User: A phenylalanine on a helix of an SCP2 domain-containing protein from Euteleostomi is the landmark of the site this minibinder covers.

The target sequence: MRRSAAGHRRSDSLGAGRDDAVRSQTGGLQSDLVFAEIGRRIRDAGQELVKKVNAVFGWEISRDGRTVREWTMDLKTGGGSLRSGASKADVIFTVSDEDFMEVVKGKLNPQKAFFSGKLKVRGNIMLSQKLEAVLKDYAKL

The starting binder: MSKREQFLQYKDFFNEYMAKQIEKNPNKAEARKAFKEAKKVMKRYLKDFFDEDFEKEMEEEFEYFESLLDQ

Predicted complex (target, then binder):
Amino acid sequence: MRRSAAGHRRSDSLGAGRDDAVRSQTGGLQSDLVFAEIGRRIRDAGQELVKKVNAVFGWEISRDGRTVREWTMDLKTGGGSLRSGASKADVIFTVSDEDFMEVVKGKLNPQKAFFSGKLKVRGNIMLSQKLEAVLKDYAKL
Amino acid sequence: MSKREQFLQYKDFFNEYMAKQIEKNPNKAEARKAFKEAKKVMKRYLKDFFDEDFEKEMEEEFEYFESLLDQ
């Protein structure tokens, strides 16, 4: 009866590491969970995303009108990467943590966010069309 | 990417957004509110990243939607 044990690796890796990281970061933003999972997904299958996106995305997540997180999502070189901090990017998105989560949940599309002033974009605005592909499947985090 | 292509991207974003707002809001009051907000954002970007010729071209789009929504 050892055949069912072959699948336990999937649930084990999802629960243990993520839970500890989230609890250790006091004042955590909901978007932190999404970026952590995006980083893992890029590590696991980033080359396909790199081929589809071929761009570097900068993120500035705000709270109370101040940037409190910066992320650089490189989907252009190698197998891709996600790093905290600012770097050169093809497009930079500035958005509050709350509005970012609304976009992730599909409740606020990026175009509406832009034209209502909730999402600021610097650089190549057409890369906003690729946000749905990048943010897909994180709505239940 | 050329300035012309960049401008057309912003124009397409604006037109597509406004088409959706008009379709979703049979009561023109909500579409007018959305138009005023979108126009404000669009003018800021045009002023910051484009020249007077593109600003003039986009004013024709603003006038079209303003006339459509004021009826």
């Amino acid at each position: 009866m050892r055949r069912s044990a072959a699948g336990h690796r999937r649930s084990d890796s999802l629960g243990a590491g993520r839970d500890d990281a989230v609890r250790s970061q006091t004042g955590g933003l909901q978007s932190d969970l999404v970026f952590a999972e995006i980083g893992r997904r890029i590590r696991d299958a980033g080359q396909e995303l790199v081929k589809k996106v071929n761009a570097v995305f900068g993120w500035e997540i705000s709270r109370d009108g101040r940037t409190v997180r910066e992320w650089t999502m490189d989907l252009k070189t190698g197998g891709g990467s996600l790093r905290s901090g600012a770097s050169k990017a093809d497009v930079i998105f500035t958005v509050s943590d709350e509005d970012f989560m609304e976009v992730v949940k599909g409740k606020l599309n990026p175009q509406k966010a832009f034209f209502s002033g909730k999402l600021k974009v610097r650089g190549n605005i057409m890369l906003s069309q690729k946000l749905e592909a990048v943010l897909k499947d994180y709505a239940k985090l | 990417m050329s300035k012309r292509e960049q401008f057309l991207q912003y124009k397409d974003f604006f037109n597509e957004y406004m088409a959706k707002q008009i379709e979703k809001n049979p009561n023109k009051a909500e579409a007018r509110k959305a138009f005023k907000e979108a126009k404000k954002v669009m003018k800021r970007y045009l002023k910051d990243f484009f020249d007077e010729d593109f600003e003039k071209e986009m004013e024709e789009e603003f006038e079209y939607f303003e006339s459509l929504l004021d009826q």

How do they meet?

Model: Binder helices 1 and 2 lie against that residue, Phe115, and its surroundings. All structures and outcomes here are computed, with no experiment behind them. Residues numbered above 100 are the target's, and the rest are the binder's. Each variant is built on and compared with the best so far, the working design.

User: Tyr17 in helix 1 rests on Gln111, Lys112 and Phe115. Is tyrosine 17 to glutamate predicted to be enhancing, neutral or detrimental?

Model: Strongly detrimental. Glu17 reaches only Phe115. A small, charged side chain probably cannot replace the ring's broad surface.

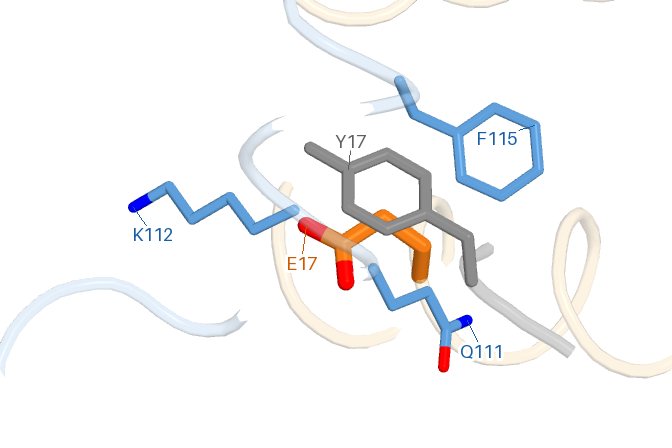
Tyrosine 17 to glutamate near Gln111, Lys112 and Phe115, with the old side chain gray, the new orange and target residues blue. These views use one predicted model apiece and draw its polar contacts as dashes; the text goes by what most predictions agree on, which may be fewer bonds.

User: Ala38 in helix 2 also touches Phe115. Is the modelled complex favoured by tyrosine 17 to phenylalanine with alanine 38 to valine?

Model: Disfavoured. Both keep their partners, but Phe13's backbone hydrogen bond to Gln111 and Val41's contact with Phe114 disappear, despite gains elsewhere. Either the missing hydroxyl or the bulkier valine could be responsible.

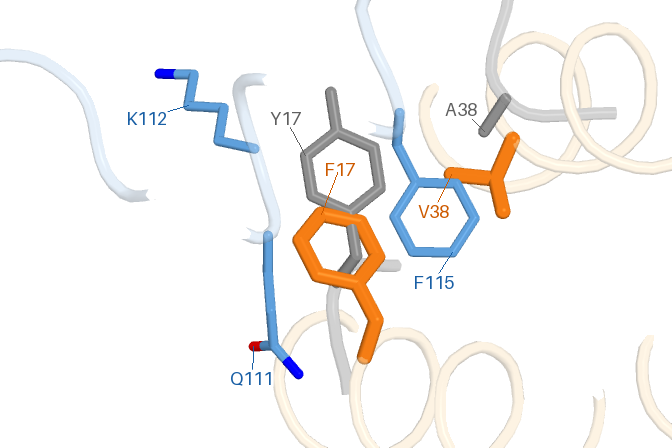
Tyrosine 17 to phenylalanine and alanine 38 to valine, with Gln111, Lys112 and Phe115.

User: Phe13 contacts Gln111, Phe115, Ile125 and Ser128. Tyr45 contacts Phe114 and Val121, hydrogen bonding to the latter's backbone. Tighter or looser predicted binding after phenylalanine 13 to methionine with tyrosine 45 to valine?

Model: Looser. Met13 keeps only Phe115, and Val45 only Phe114. Both rings seem to offer reach that their replacements lack.

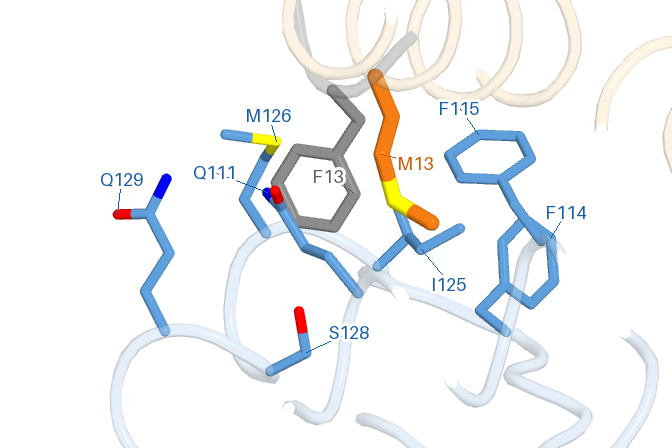
Phenylalanine 13 to methionine, with Gln111, Phe115, Ile125 and Ser128.

User: In helix 1, Asp12 has no stable partner and Glu16 grazes Gln111. Would aspartate 12 to threonine with glutamate 16 to glutamine be worth keeping?

Model: Yes, predicted binding improves, and this becomes the working design. Thr12 meets Met126, and Gln16 hydrogen bonds to Gln129. Tyr10 gains a bond to Val121's backbone, while Phe13 loses its bond to Gln111. Neutral side chains may suit this edge better than acids, though neither mutation is isolated.

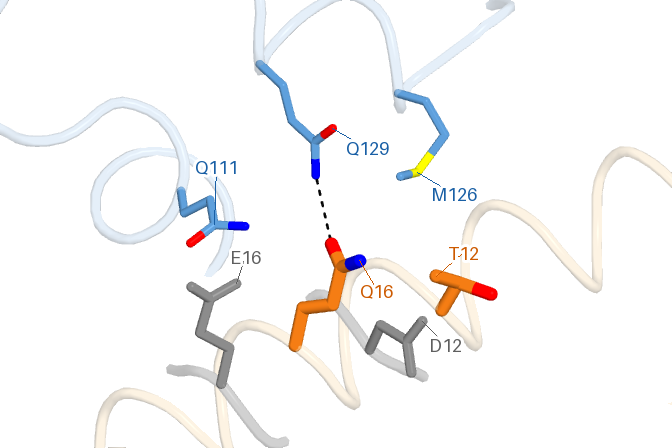
Aspartate 12 to threonine and glutamate 16 to glutamine, with Gln111, Met126 and Gln129.

User: Gln9 hydrogen bonds to Asn124 and touches Met126, while Tyr17 spans Gln111, Lys112 and Phe115. How would you classify glutamine 9 to phenylalanine with tyrosine 17 to arginine?

Model: Strongly detrimental in the prediction, with no reliable placement of the binder. Phenylalanine cannot make glutamine's hydrogen bond, and arginine might repel Lys112.

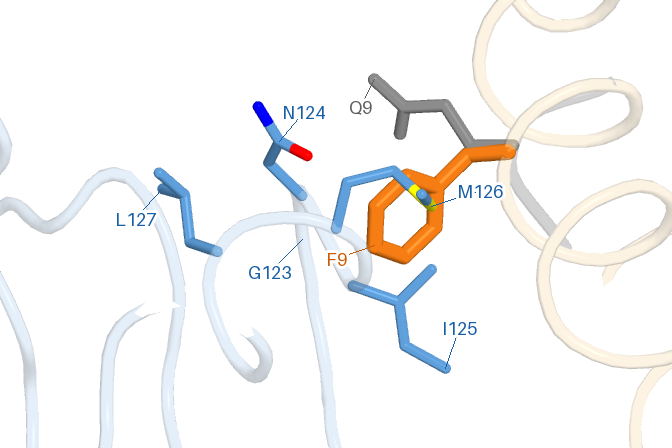
Glutamine 9 to phenylalanine, overlaid on the earlier pose near Asn124 and Met126.

User: Phe14 lies against Phe115, and Glu37 in helix 2 brushes Phe115 and Ser116. Do phenylalanine 14 to histidine and glutamate 37 to tyrosine favour the complex?

Model: They are predicted to disfavour it heavily, leaving its arrangement uncertain. Histidine may be too polar beside Phe115, or tyrosine too bulky.

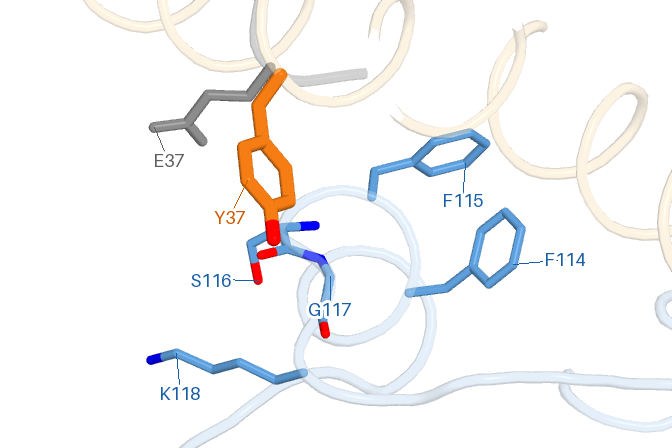
Glutamate 37 to tyrosine, overlaid on the earlier pose near Phe115 and Ser116.

User: Tyr45 touches Phe114 and bonds to Val121's backbone. Tighter or looser after tyrosine 45 to aspartate?

Model: Looser, as modelled. Asp45 hardly reaches Phe114 and loses the bond. It is probably too short, and its charge suits an aromatic neighbour poorly.

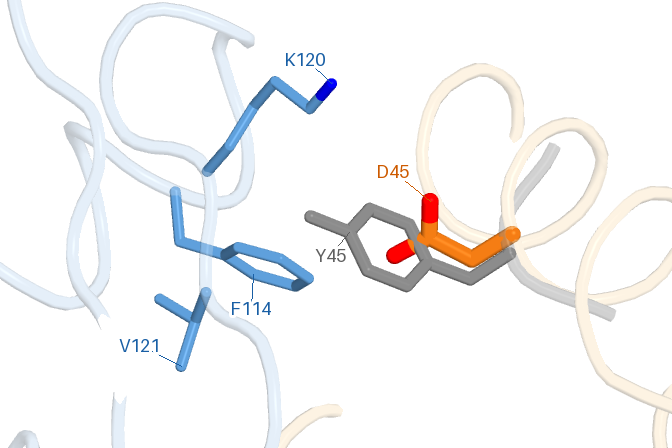
Tyrosine 45 to aspartate, with Phe114 and Val121.

User: Tyr10 in helix 1 contacts Phe114 and Ile125 and also bonds to Val121's backbone. Is tyrosine 10 to serine worth adopting?

Model: Not especially; predicted binding barely changes, so Tyr10 stays. Ser10 only skims Ile125, and hydrogen bonds rearrange: Gln9 and Gln16 lose theirs, Phe13 regains Gln111, and Tyr45 switches to Gly123's backbone. The new bonds may offset the losses.

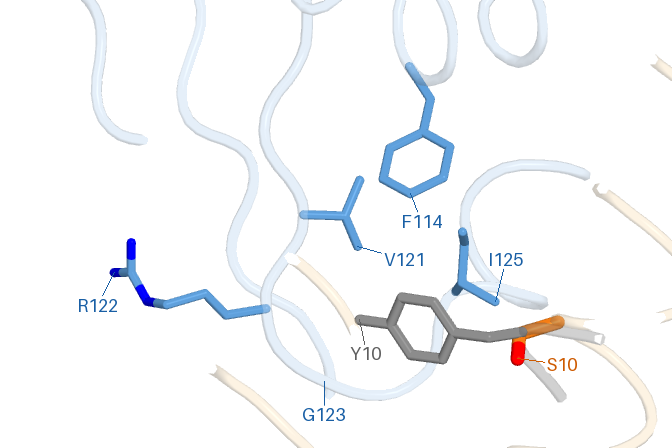
Tyrosine 10 to serine, with Phe114, Val121 and Ile125.

User: Phe14 sits on Phe115, and Tyr45 bridges Phe114 and Val121. Is phenylalanine 14 to methionine with tyrosine 45 to leucine enhancing, neutral or detrimental?

Model: Detrimental, by prediction. Each keeps its phenylalanine partner, but positions 45 and 10 both lose their bonds to Val121. Hydrophobic contact alone appears insufficient, although either mutation could matter.

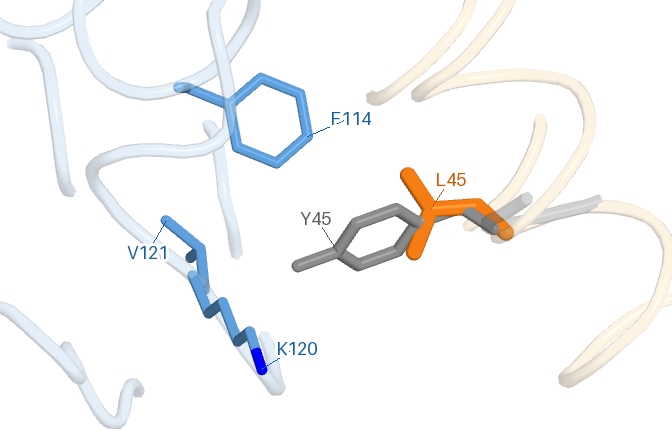
Tyrosine 45 to leucine, with Phe114 and Val121.

User: Gln9 meets Asn124 and Met126, and Ala38 meets Phe115. Is complex formation favoured by glutamine 9 to methionine with alanine 38 to tyrosine?

Model: It is computed to be sharply disfavoured, and no dependable binding geometry emerges. Tyrosine may crowd Phe115, while methionine gives up the amide that bonds to Asn124.

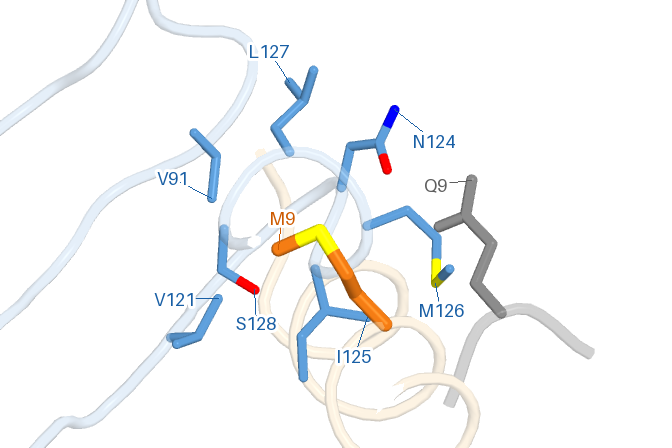
Glutamine 9 to methionine, overlaid on the earlier pose near Asn124, Ile125 and Met126.

User: Tyr10 reaches Phe114, Val121 and Ile125, and Tyr17 covers Gln111, Lys112 and Phe115. Tighter or looser with tyrosine 10 to leucine and tyrosine 17 to aspartate?

Model: Much looser in the model, with the binder's position unresolved. The earlier glutamate result makes Asp17 the likelier cause, though Leu10 may contribute.

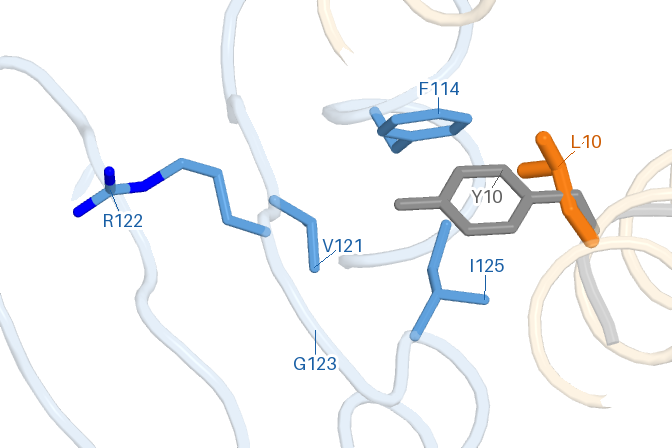
Tyrosine 10 to leucine, with Phe114, Val121 and Ile125.

User: Phe13 now contacts Gln111, Phe114, Phe115, Ile125 and Met126. Would phenylalanine 13 to tyrosine be worth keeping?

Model: Yes, predicted binding improves, and Tyr13 joins the working design. It retains most of that packing, trades Met126 for Ser128 and restores the backbone hydrogen bond to Gln111. Tyrosine plausibly suits a hydrophobic patch with a polar rim.

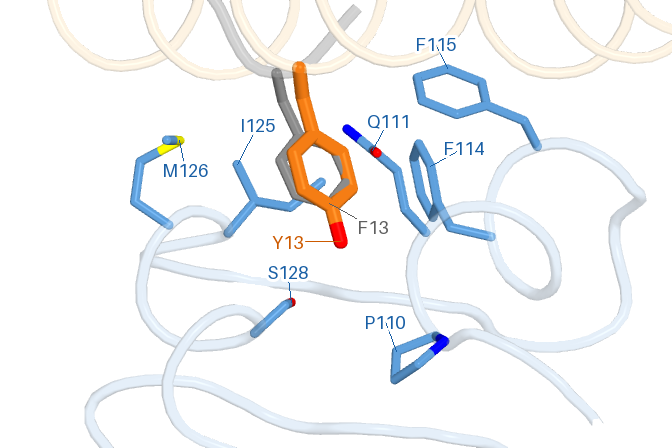
Phenylalanine 13 to tyrosine, with Gln111, Phe114, Phe115, Ile125 and Ser128.

User: With Tyr13 filling that patch and Glu37 just brushing Phe115 and Ser116, how would you classify tyrosine 13 to lysine with glutamate 37 to aspartate?

Model: Strongly detrimental to predicted affinity. Lys13 touches Phe115, Ile125 and Met126 and bonds to Ser128, but loses Gln111 and Phe114. Asp37 remains marginal, so replacing the central ring with a flexible, charged chain is the likelier cost.

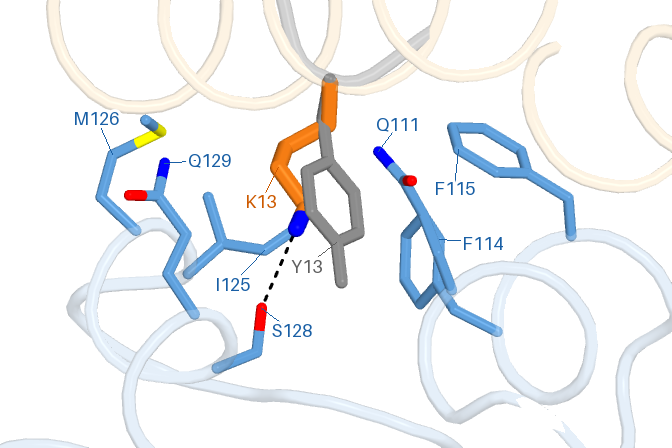
Tyrosine 13 to lysine, with Gln111, Phe114, Phe115, Ile125 and Ser128.

User: Next to Tyr13 and its patch, Gln16 now only grazes Gln111 and Gln129. Is the complex favoured by tyrosine 13 to serine with glutamine 16 to alanine?

Model: Heavily disfavoured in the prediction. Ser13 keeps only Phe115, Ala16 has no lasting contact, and the binder shifts, breaking Gln9's bond to Asn124. The small side chains probably leave the patch unfilled.

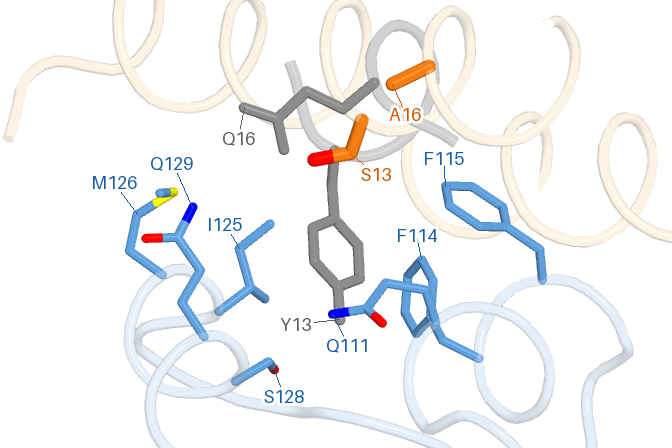
Tyrosine 13 to serine and glutamine 16 to alanine, with Gln111, Phe115, Ile125 and Gln129.

User: Tyr10 still meets Phe114, Val121 and Ile125, and Glu37 skims Phe115 and Ser116. Tighter or looser after tyrosine 10 to valine with glutamate 37 to aspartate?

Model: Looser, as computed. Both new residues make only faint contact. Tyr45 gains partners, but Tyr13 loses Phe114 and Gln9 loses its bond to Asn124. Since serine is tolerated at position 10, losing the ring alone is an unconvincing explanation.

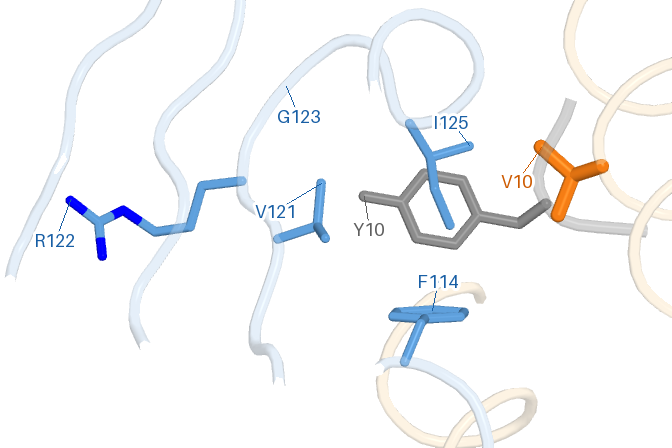
Tyrosine 10 to valine, with Phe114, Val121 and Ile125.

User: In helix 2, Glu37 lightly touches Phe115 and Ser116, and Phe49 has no regular partner. Would glutamate 37 to lysine with phenylalanine 49 to leucine be worth keeping?

Model: Yes, predicted binding improves, and both are carried forward. Lys37 scarcely touches Phe115 and Leu49 makes no steady contact, so their own contacts don't explain it. Elsewhere, Gln6 bonds to Gly123's backbone, Met1 meets Gly123 and Gln9 settles against Asn124, while Tyr10 loses Phe114.

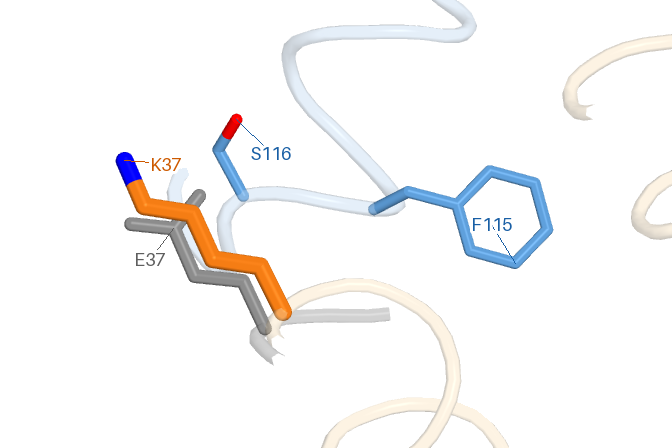
Glutamate 37 to lysine, with Phe115 and Ser116.

User: Which design is best overall?

Model: That last variant, carrying Thr12, Tyr13, Gln16, Lys37 and Leu49. Its interface is confidently modelled, and it is predicted to bind far better than the start.

Its sequence: MSKREQFLQYKTYFNQYMAKQIEKNPNKAEARKAFKKAKKVMKRYLKDLFDEDFEKEMEEEFEYFESLLDQ

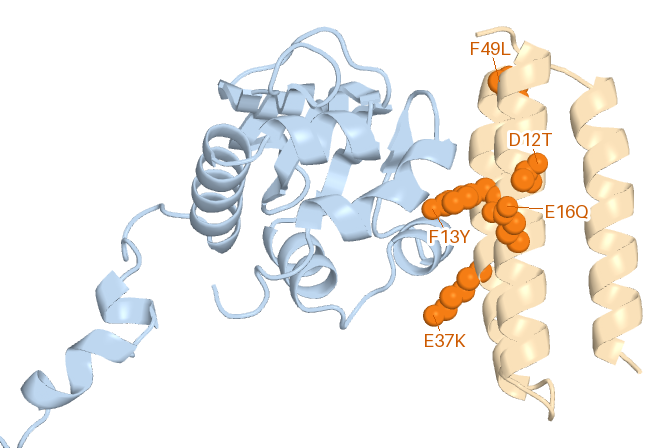
The whole final complex, with the target pale blue, the binder pale orange and side chains changed from the start as orange spheres.

User: What does this target want from a binder?

Model: The predictions favour aromatic rings around Phe114, Phe115 and Ile125. Tyrosine does best at the central position 13, Tyr17 covers Gln111, Lys112 and Phe115, and Tyr45 combines packing on Phe114 with a bond to Val121's backbone. Phe14 and a small Ala38 look worth preserving, though they change only in paired mutations. Position 10 tolerates serine.

At the rim, they favour neutral polar residues: Gln6 toward Gly123, Gln9 toward Asn124, Thr12 against Met126 and Gln16 toward Gln129. They argue against acids at 17 or 45 and, less directly, against small or charged residues at 13 and extra bulk at 38.